Substitutions in a minibinder against a biotin ligase

The target was biotin--[acetyl-CoA-carboxylase] ligase from a Clostridiales bacterium.

Target sequence: MLSKEIKTKILGQTCIEFSEINSTQKYIHTQINENNIKNGTVVIADVQTDAIGTHGRKWYTNKDNIAFSLYMEINKNVKKLEGLTYKIAEILVQIFQEKYNIKLEIKKPNDLIYKGKKVGGILTETKLHNEEVKYLVIGIGINITKQKFQEEIKDIATSIEDEFNVQIDRTFIITEFCNRFEEEILKIK

Starting minibinder, 66 residues: QDYILFVEILHLGSDDDDEIPLYLEDDDGKVRKMKVKGSELTARLLRDILQNPENYDWEDYDGRIR

Predicted complex (target, then binder):
């Protein structure tokens, strides 16, 4: 859920929430293909069955992990979006530092890291026509809650609550990301 | 011919070795796929692909892009 005090003009003004879905990213692409999506739509999920390697297992961890995708219509030359994924990671790092005094690292260009282990990731997809970006579909996942990672990844992944004694406000993180990211997108000429 | 390119821009402007899928849709809605290294994913490359798609080694693709 996004805060009703969100400061954006477009991003997050339409918000769709799932308790469980295969992927928030795939959901947005399905809606695009059906011509059934509004500019600025944010899709939030508690559990993504494909996002955790979906080895036939479902994770219900209370709605405390961050898993969302966003859709933004943009009419910019693709060159103007160089480094966008790294900028998204920087925004997330800044939010965790400012709100919780948690210093995450970025493994370029898209991994959020703590002490060598992945805490989150970013996926930035776009549709281009004649070098013009028509839209962005951006997916963000952050491991918040204490959880048992699958054996294949337990040595390379971690979560905020496994590393820090802190209670994370997921709504604040997602809302503040939307605020800062829309400001960044508006700066692109 | 009026092409649409679908691409993850994760590595645009980076020097990463990851391979990135590109999906090219033509006017008939037929989709083709290729991969490039992230270090080669530049705005110049994307422009050349859109203008000269025949210069690249595509695979036919009959799935959903996502």
């Amino acid at each position: 859920m996004l805060s009703k005090e969100i400061k954006t003009k477009i991003l997050g003004q339409t918000c769709i929430e799932f308790s469980e879905i295969n992927s928030t990213q795939k959901y947005i692409h399905t809606q695009i293909n059906e011509n059934n999506i509004k500019n600025g739509t944010v899709v939030i999920a508690d559990v993504q069955t494909d996002a955790i390697g979906t080895h036939g297992r479902k994770w219900y961890t209370n709605k405390d992990n961050i898993a969302f995708s966003l859709y933004m219509e943009i009419n910019k030359n693709v060159k103007k979006l160089e480094g966008l994924t790294y900028k998204i990671a920087e925004i997330l790092v800044q939010i965790f530092q400012e709100k919780y005094n948690i210093k995450l690292e970025i493994k370029k260009p898209n991994d959020l890291i703590y002490k060598g282990k992945k805490v989150g990731g970013i996926l930035t997809e776009t549709k281009l026509h004649n070098e013009e970006v028509k839209y962005l579909v951006i997916g963000i996942g952050i491991n918040i809650t204490k959880q048992k990672f699958q054996e294949e990844i337990k040595d390379i992944a971690t979560s905020i609550e496994d590393e820090f004694n802190v209670q994370i406000d997921r709504t604040f993180i997602i809302t503040e990301f939307c605020n800062r990211f829309e400001e960044e997108i508006l700066k692109i000429k | 011919q009026d092409y649409i390119l679908f691409v993850e821009i994760l590595h645009l402007g980076s020097d990463d070795d990851d391979e990135i899928p590109l999906y090219l849709e033509d006017d008939d809605g037929k989709v083709r796929k290729m991969k490039v290294k992230g270090s080669e994913l530049t705005a110049r490359l994307l422009r050349d692909i859109l203008q000269n798609p025949e210069n690249y080694d595509w695979e036919d693709y009959d799935g959903r892009i996502r």

All structures and binding outcomes here were predicted by computation, and none was measured.

The first variant made the substitution I9D in a binder loop, where isoleucine had rested against target L81, T124 and T126 and shared a backbone hydrogen bond with T124. Predicted binding was stronger, and this became the working design. D9 lay against target L123, while the binder's neighboring L10 took over the isoleucine's contacts. The loop apparently shifted, keeping a hydrophobic side chain at that site. The binder's Y3 also gained a backbone hydrogen bond to target N130, which may have helped.

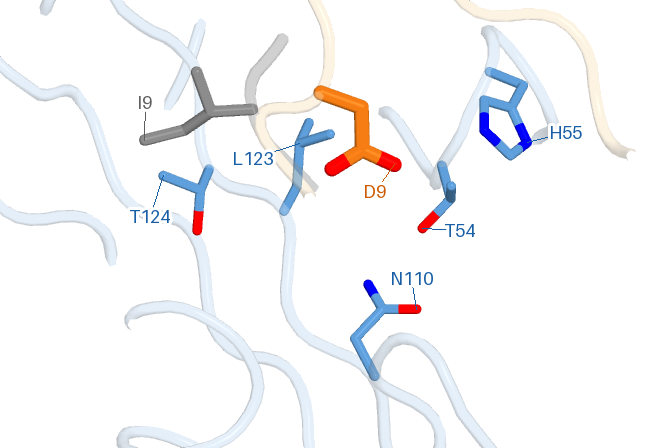
I9D near target L123 and T124, with the old binder laid onto the new pose, the old side chain gray, the new one orange and target residues blue. In every panel, a dashed line is a polar contact in that particular model; some don't hold up in repeat predictions, and the text doesn't count them.

I4G and V7R came together in the binder's first strand. I4 had touched target K127 and H129, and V7 had lain against target T126, pairing with its backbone. Predicted binding was far weaker, and the variant could not be placed reliably on the target. Glycine may have loosened the strand, or arginine may have crowded it, but their effects could not be separated.

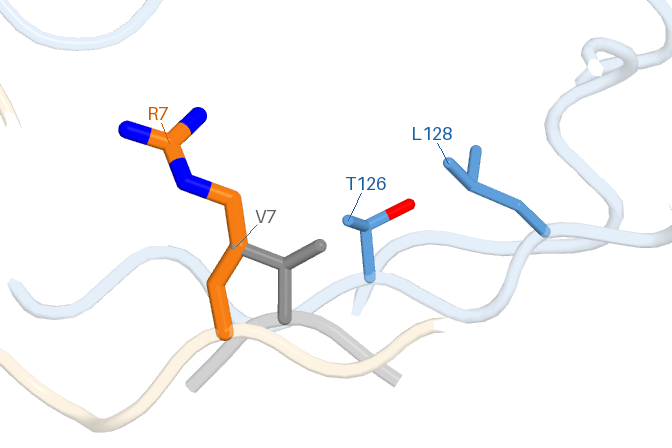
V7R beside target T126 and L128, with the variant laid onto the earlier design's pose.

Another variant combined L10D in the loop with R47K in the first helix. L10 had nestled among target L81, T124 and T126, while R47 had formed a salt bridge with target E131. The pair was computed to be unfavorable, and no dependable bound arrangement emerged. Since lysine preserves the positive charge, putting aspartate into leucine's largely nonpolar site seemed the likelier cause, though neither substitution was tried alone.

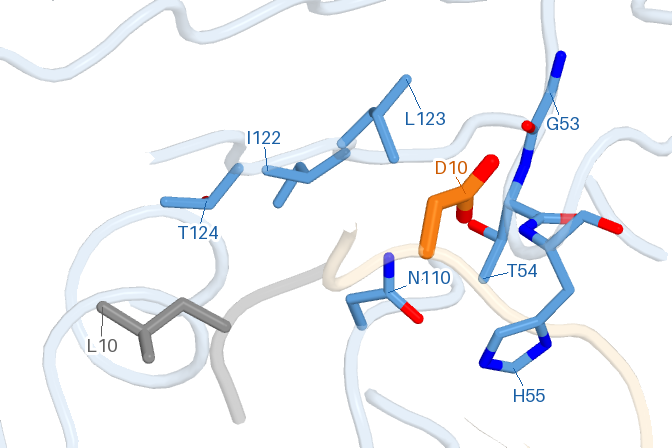
L10D near target N110, L123 and T124, with the variant overlaid on the earlier pose.

D2R and R66S changed the two ends of the binder. D2 had only grazed target H129 and N130, whereas R66 had contacted target H29 and I52 and made a salt bridge with E125. This variant was expected to be a weaker binder. R2 remained peripheral, and S66 kept contact only with H29. Losing the long, charged side chain that reached E125 was a plausible reason, although contacts from binder Y3 and L5 also disappeared at the other end.

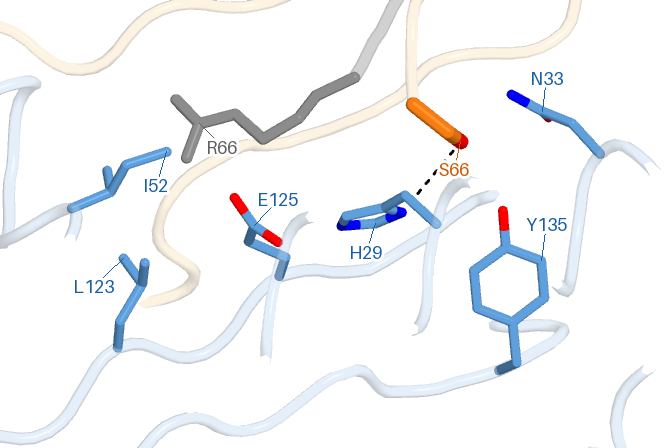
R66S with target H29, I52 and E125.

L10Q was paired with L50H, replacing the loop leucine beside target L81, T124 and T126 and a helix leucine that touched target N130 and E131. Predicted binding was greatly reduced. The variant's position was too uncertain to assign new contacts. Both substitutions made a hydrophobic side chain more polar, and either could have been responsible.

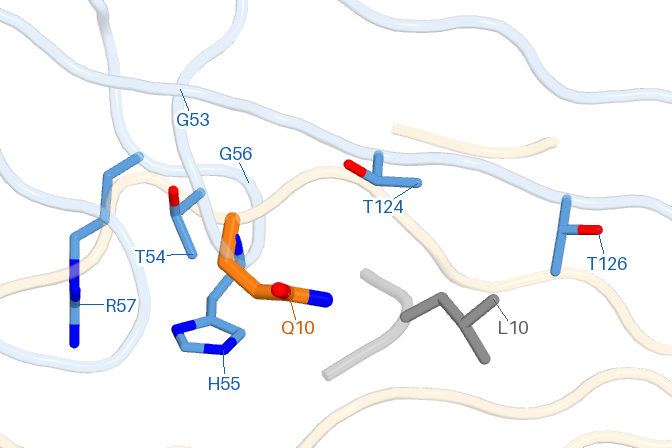
L10Q near target T124 and T126, with the variant superimposed on the earlier pose.

In the binder's second strand, I20Y replaced an isoleucine that just brushed target H55. The substitution was predicted to impair binding. Tyrosine did lie against H55 and hydrogen-bond to it, but contacts elsewhere were reshuffled, and binder Y3 lost its backbone bond to target N130. Accommodating the larger ring may have cost more across the interface than it gained locally.

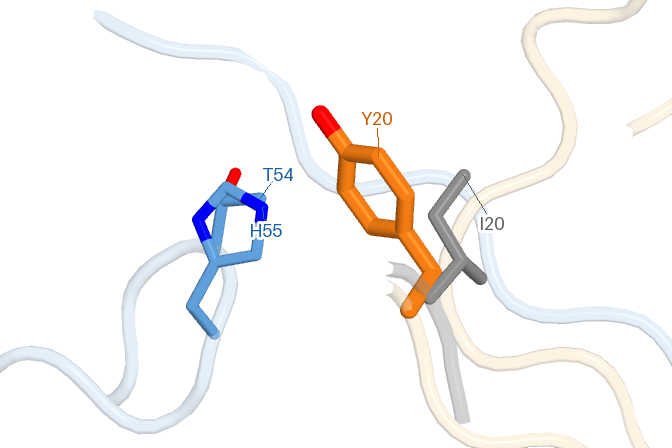
I20Y next to target T54 and H55.

R47I removed the helix arginine that formed a salt bridge with target E131. Predicted binding was much stronger, and the variant became the working design. I47 still touched E131 and also fitted against target V78 and K79. Along the same binder helix, A43 gained contact with target V78, and L46 and L50 with target L128. A compact hydrophobic side chain probably let the helix settle onto this nonpolar patch, outweighing the lost charge pair.

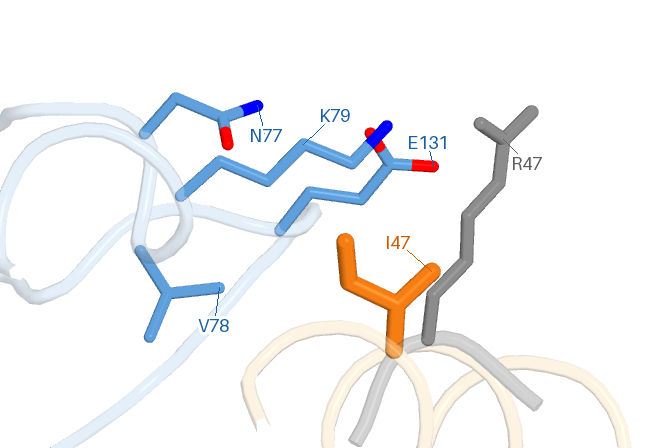
R47I among target V78, K79 and E131.

L10Q was then tried alone. In the working design, L10 touched target T126 and hydrogen-bonded through its backbone to target T85 and T124. Predicted binding was reduced. Q10 kept the bond to T85 and added one to T126, while the backbone pairing with T124 passed to binder D9. The site appeared to prefer leucine's nonpolar surface to an extra polar interaction.

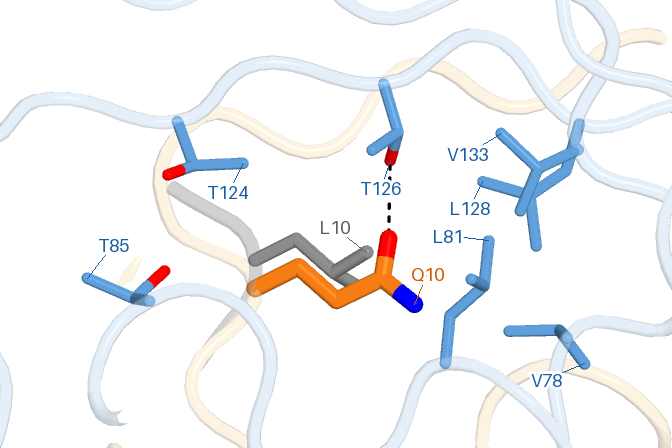
L10Q with target T85, T124 and T126.

The next variant carried D2N and L50R. Near the binder's N-terminus, D2 had hydrogen-bonded to target H129, and in the helix L50 had leaned on target L128. The combination was computed to be strongly unfavorable. N2 scarcely reached H129, R50 hydrogen-bonded to target N130 instead of covering L128, and binder L46 lost its contact with L128 too. Disrupting the helix's hydrophobic packing was a likely reason, though the lost bond to H129 could also have mattered.

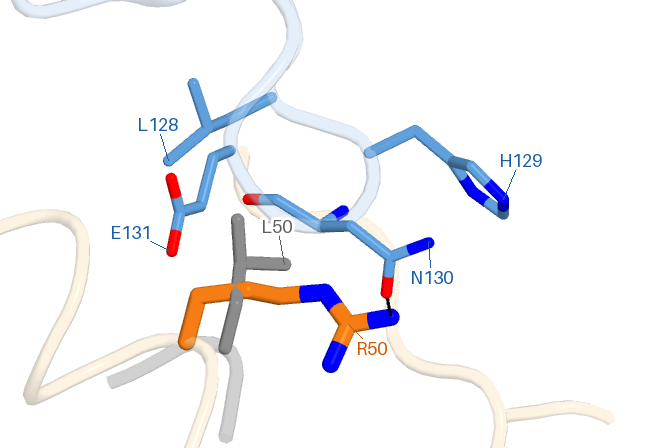
L50R near target L128, N130 and E131.

Y3H and E8A altered the loops flanking the binder's first strand. Y3 had made glancing contact with target L128 and H129, and E8 had sat near the like charge of target E125. Together they were predicted to weaken binding. H3 stayed at the margin, and A8 only skimmed target L123, T124 and E125. Removing a repulsion might have been expected to help, so the contacts did not explain this result.

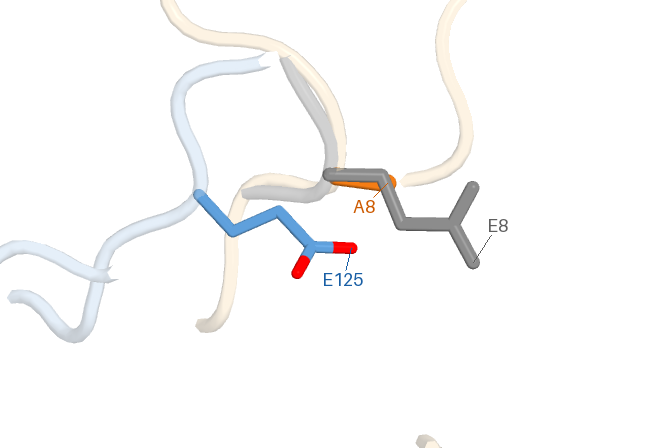
E8A beside target E125.

F6Y in the first strand came with R44D in the helix. F6 had rested on target K127, while R44 had no consistent partner on the target. Predicted binding improved, and both substitutions entered the working design. Y6 kept the K127 contact, D44 formed a salt bridge with target K79, and binder D9 gained a hydrogen bond to the backbone of target T124. Placing a negative charge near K79 was an appealing explanation, but no variant separated it from the tyrosine's contribution.

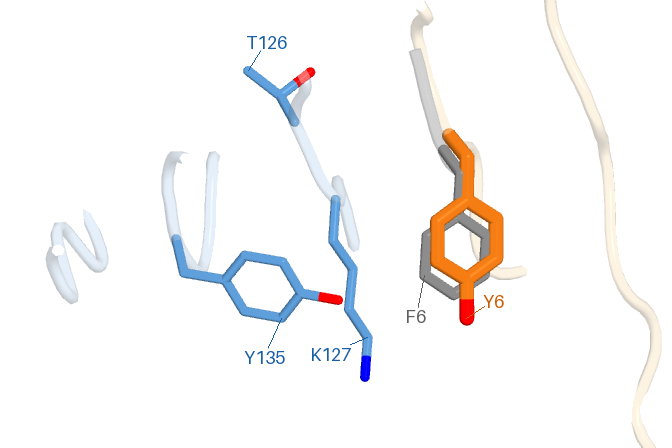
F6Y with target T126, K127 and Y135.

D18E lengthened a binder loop residue that had touched target H55 and formed a salt bridge with target R57. Predicted binding was essentially unchanged, so the working design kept D18. Glutamate stayed against H55 and hydrogen-bonded to it but lost the salt bridge, perhaps a roughly even exchange.

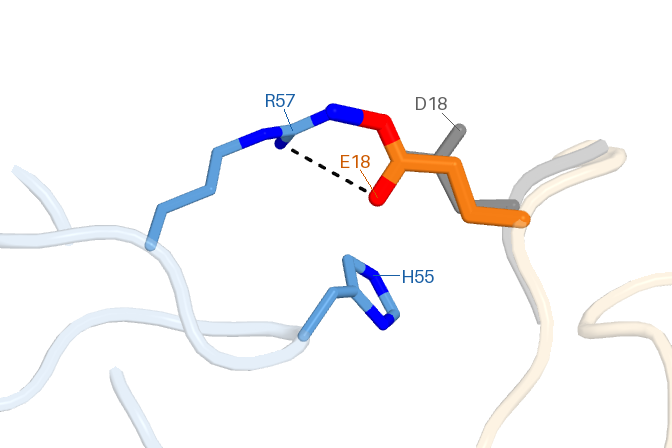
D18E near target H55 and R57.

L41K changed a binder loop leucine that had no lasting contact with the target. The variant was expected to bind more weakly. Lysine found no steady partner either, yet binder D9 lost its interactions with target L123 and T124. An indirect effect on the binder's fold was possible, though the contacts at position 41 offered no explanation.

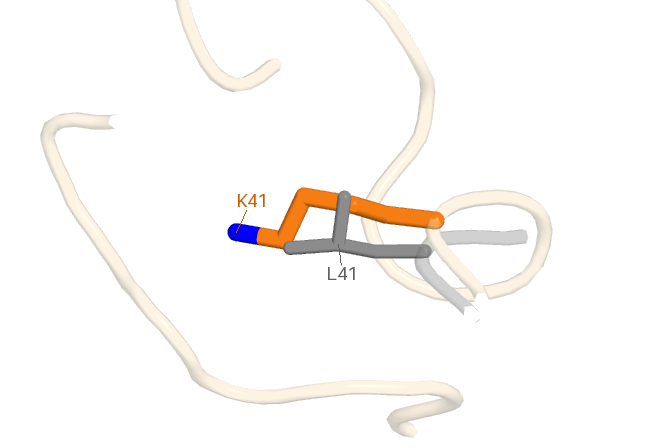
L41K, with no target residue close enough to be drawn.

H11K replaced a loop histidine that lay against target P109. Predicted binding stayed about the same, and H11 was retained. Lysine rested on the same proline, suggesting that either side chain could supply this contact.

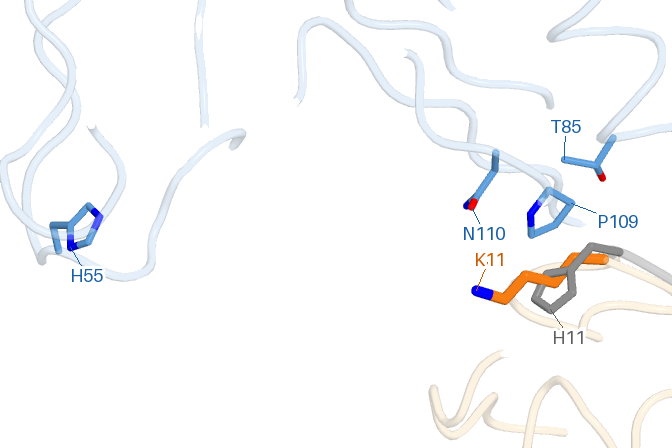
H11K beside target P109 and N110.

I4T changed the first-strand isoleucine that touched target K127. The substitution was computed to be roughly neutral and was not carried forward. Threonine preserved the contact, probably because it shares isoleucine's beta-branched shape, which suits a strand.

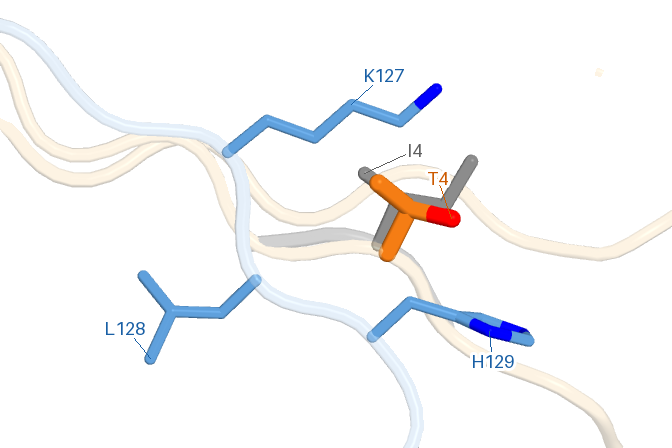
I4T with target K127, L128 and H129.

The best design overall carried F6Y, I9D, R44D and R47I. Its predicted binding was far stronger than that of the starting design, and its interface was modelled with confidence.

Final sequence: QDYILYVEDLHLGSDDDDEIPLYLEDDDGKVRKMKVKGSELTADLLIDILQNPENYDWEDYDGRIR

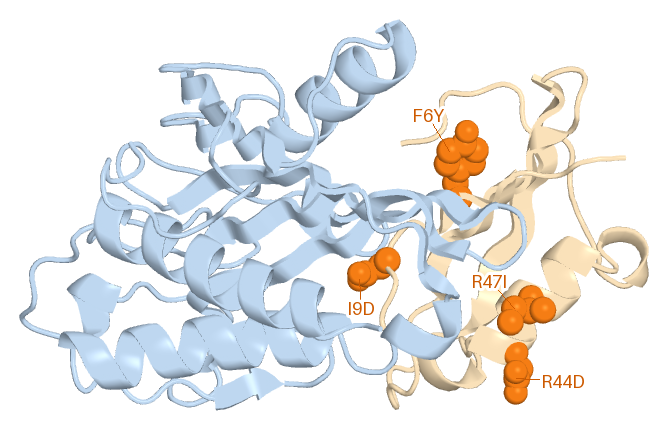
The whole final complex, with the target pale blue, the binder pale orange and the side chains that differ from the start shown as orange spheres.

Against this target, the predictions favored a binder strand whose L5 and V7 paired with the backbone of target L128 and T126, with a beta-branched residue at position 4 and an aromatic one at 6 lying on target K127. In the following loop they favored aspartate at 9 and leucine at 10, against target L123, T124 and T126. On the binder helix, the clearest preference was for isoleucine over arginine at 47, joining A43 and L46 over target V78 and L128. An acidic residue at 44 facing target K79 probably helped as well. Binder position 11 tolerated histidine or lysine, and position 18 either acid.

The predictions disfavored polar replacements for binder L10, tyrosine at 20 and lysine at 41. With less certainty, because the substitutions came in pairs, they also argued against glycine at 4, arginine at 7, polar residues at 50 and a short side chain at 66. In general, they favored preserving backbone pairing and hydrophobic packing over adding a hydrogen bond at their expense.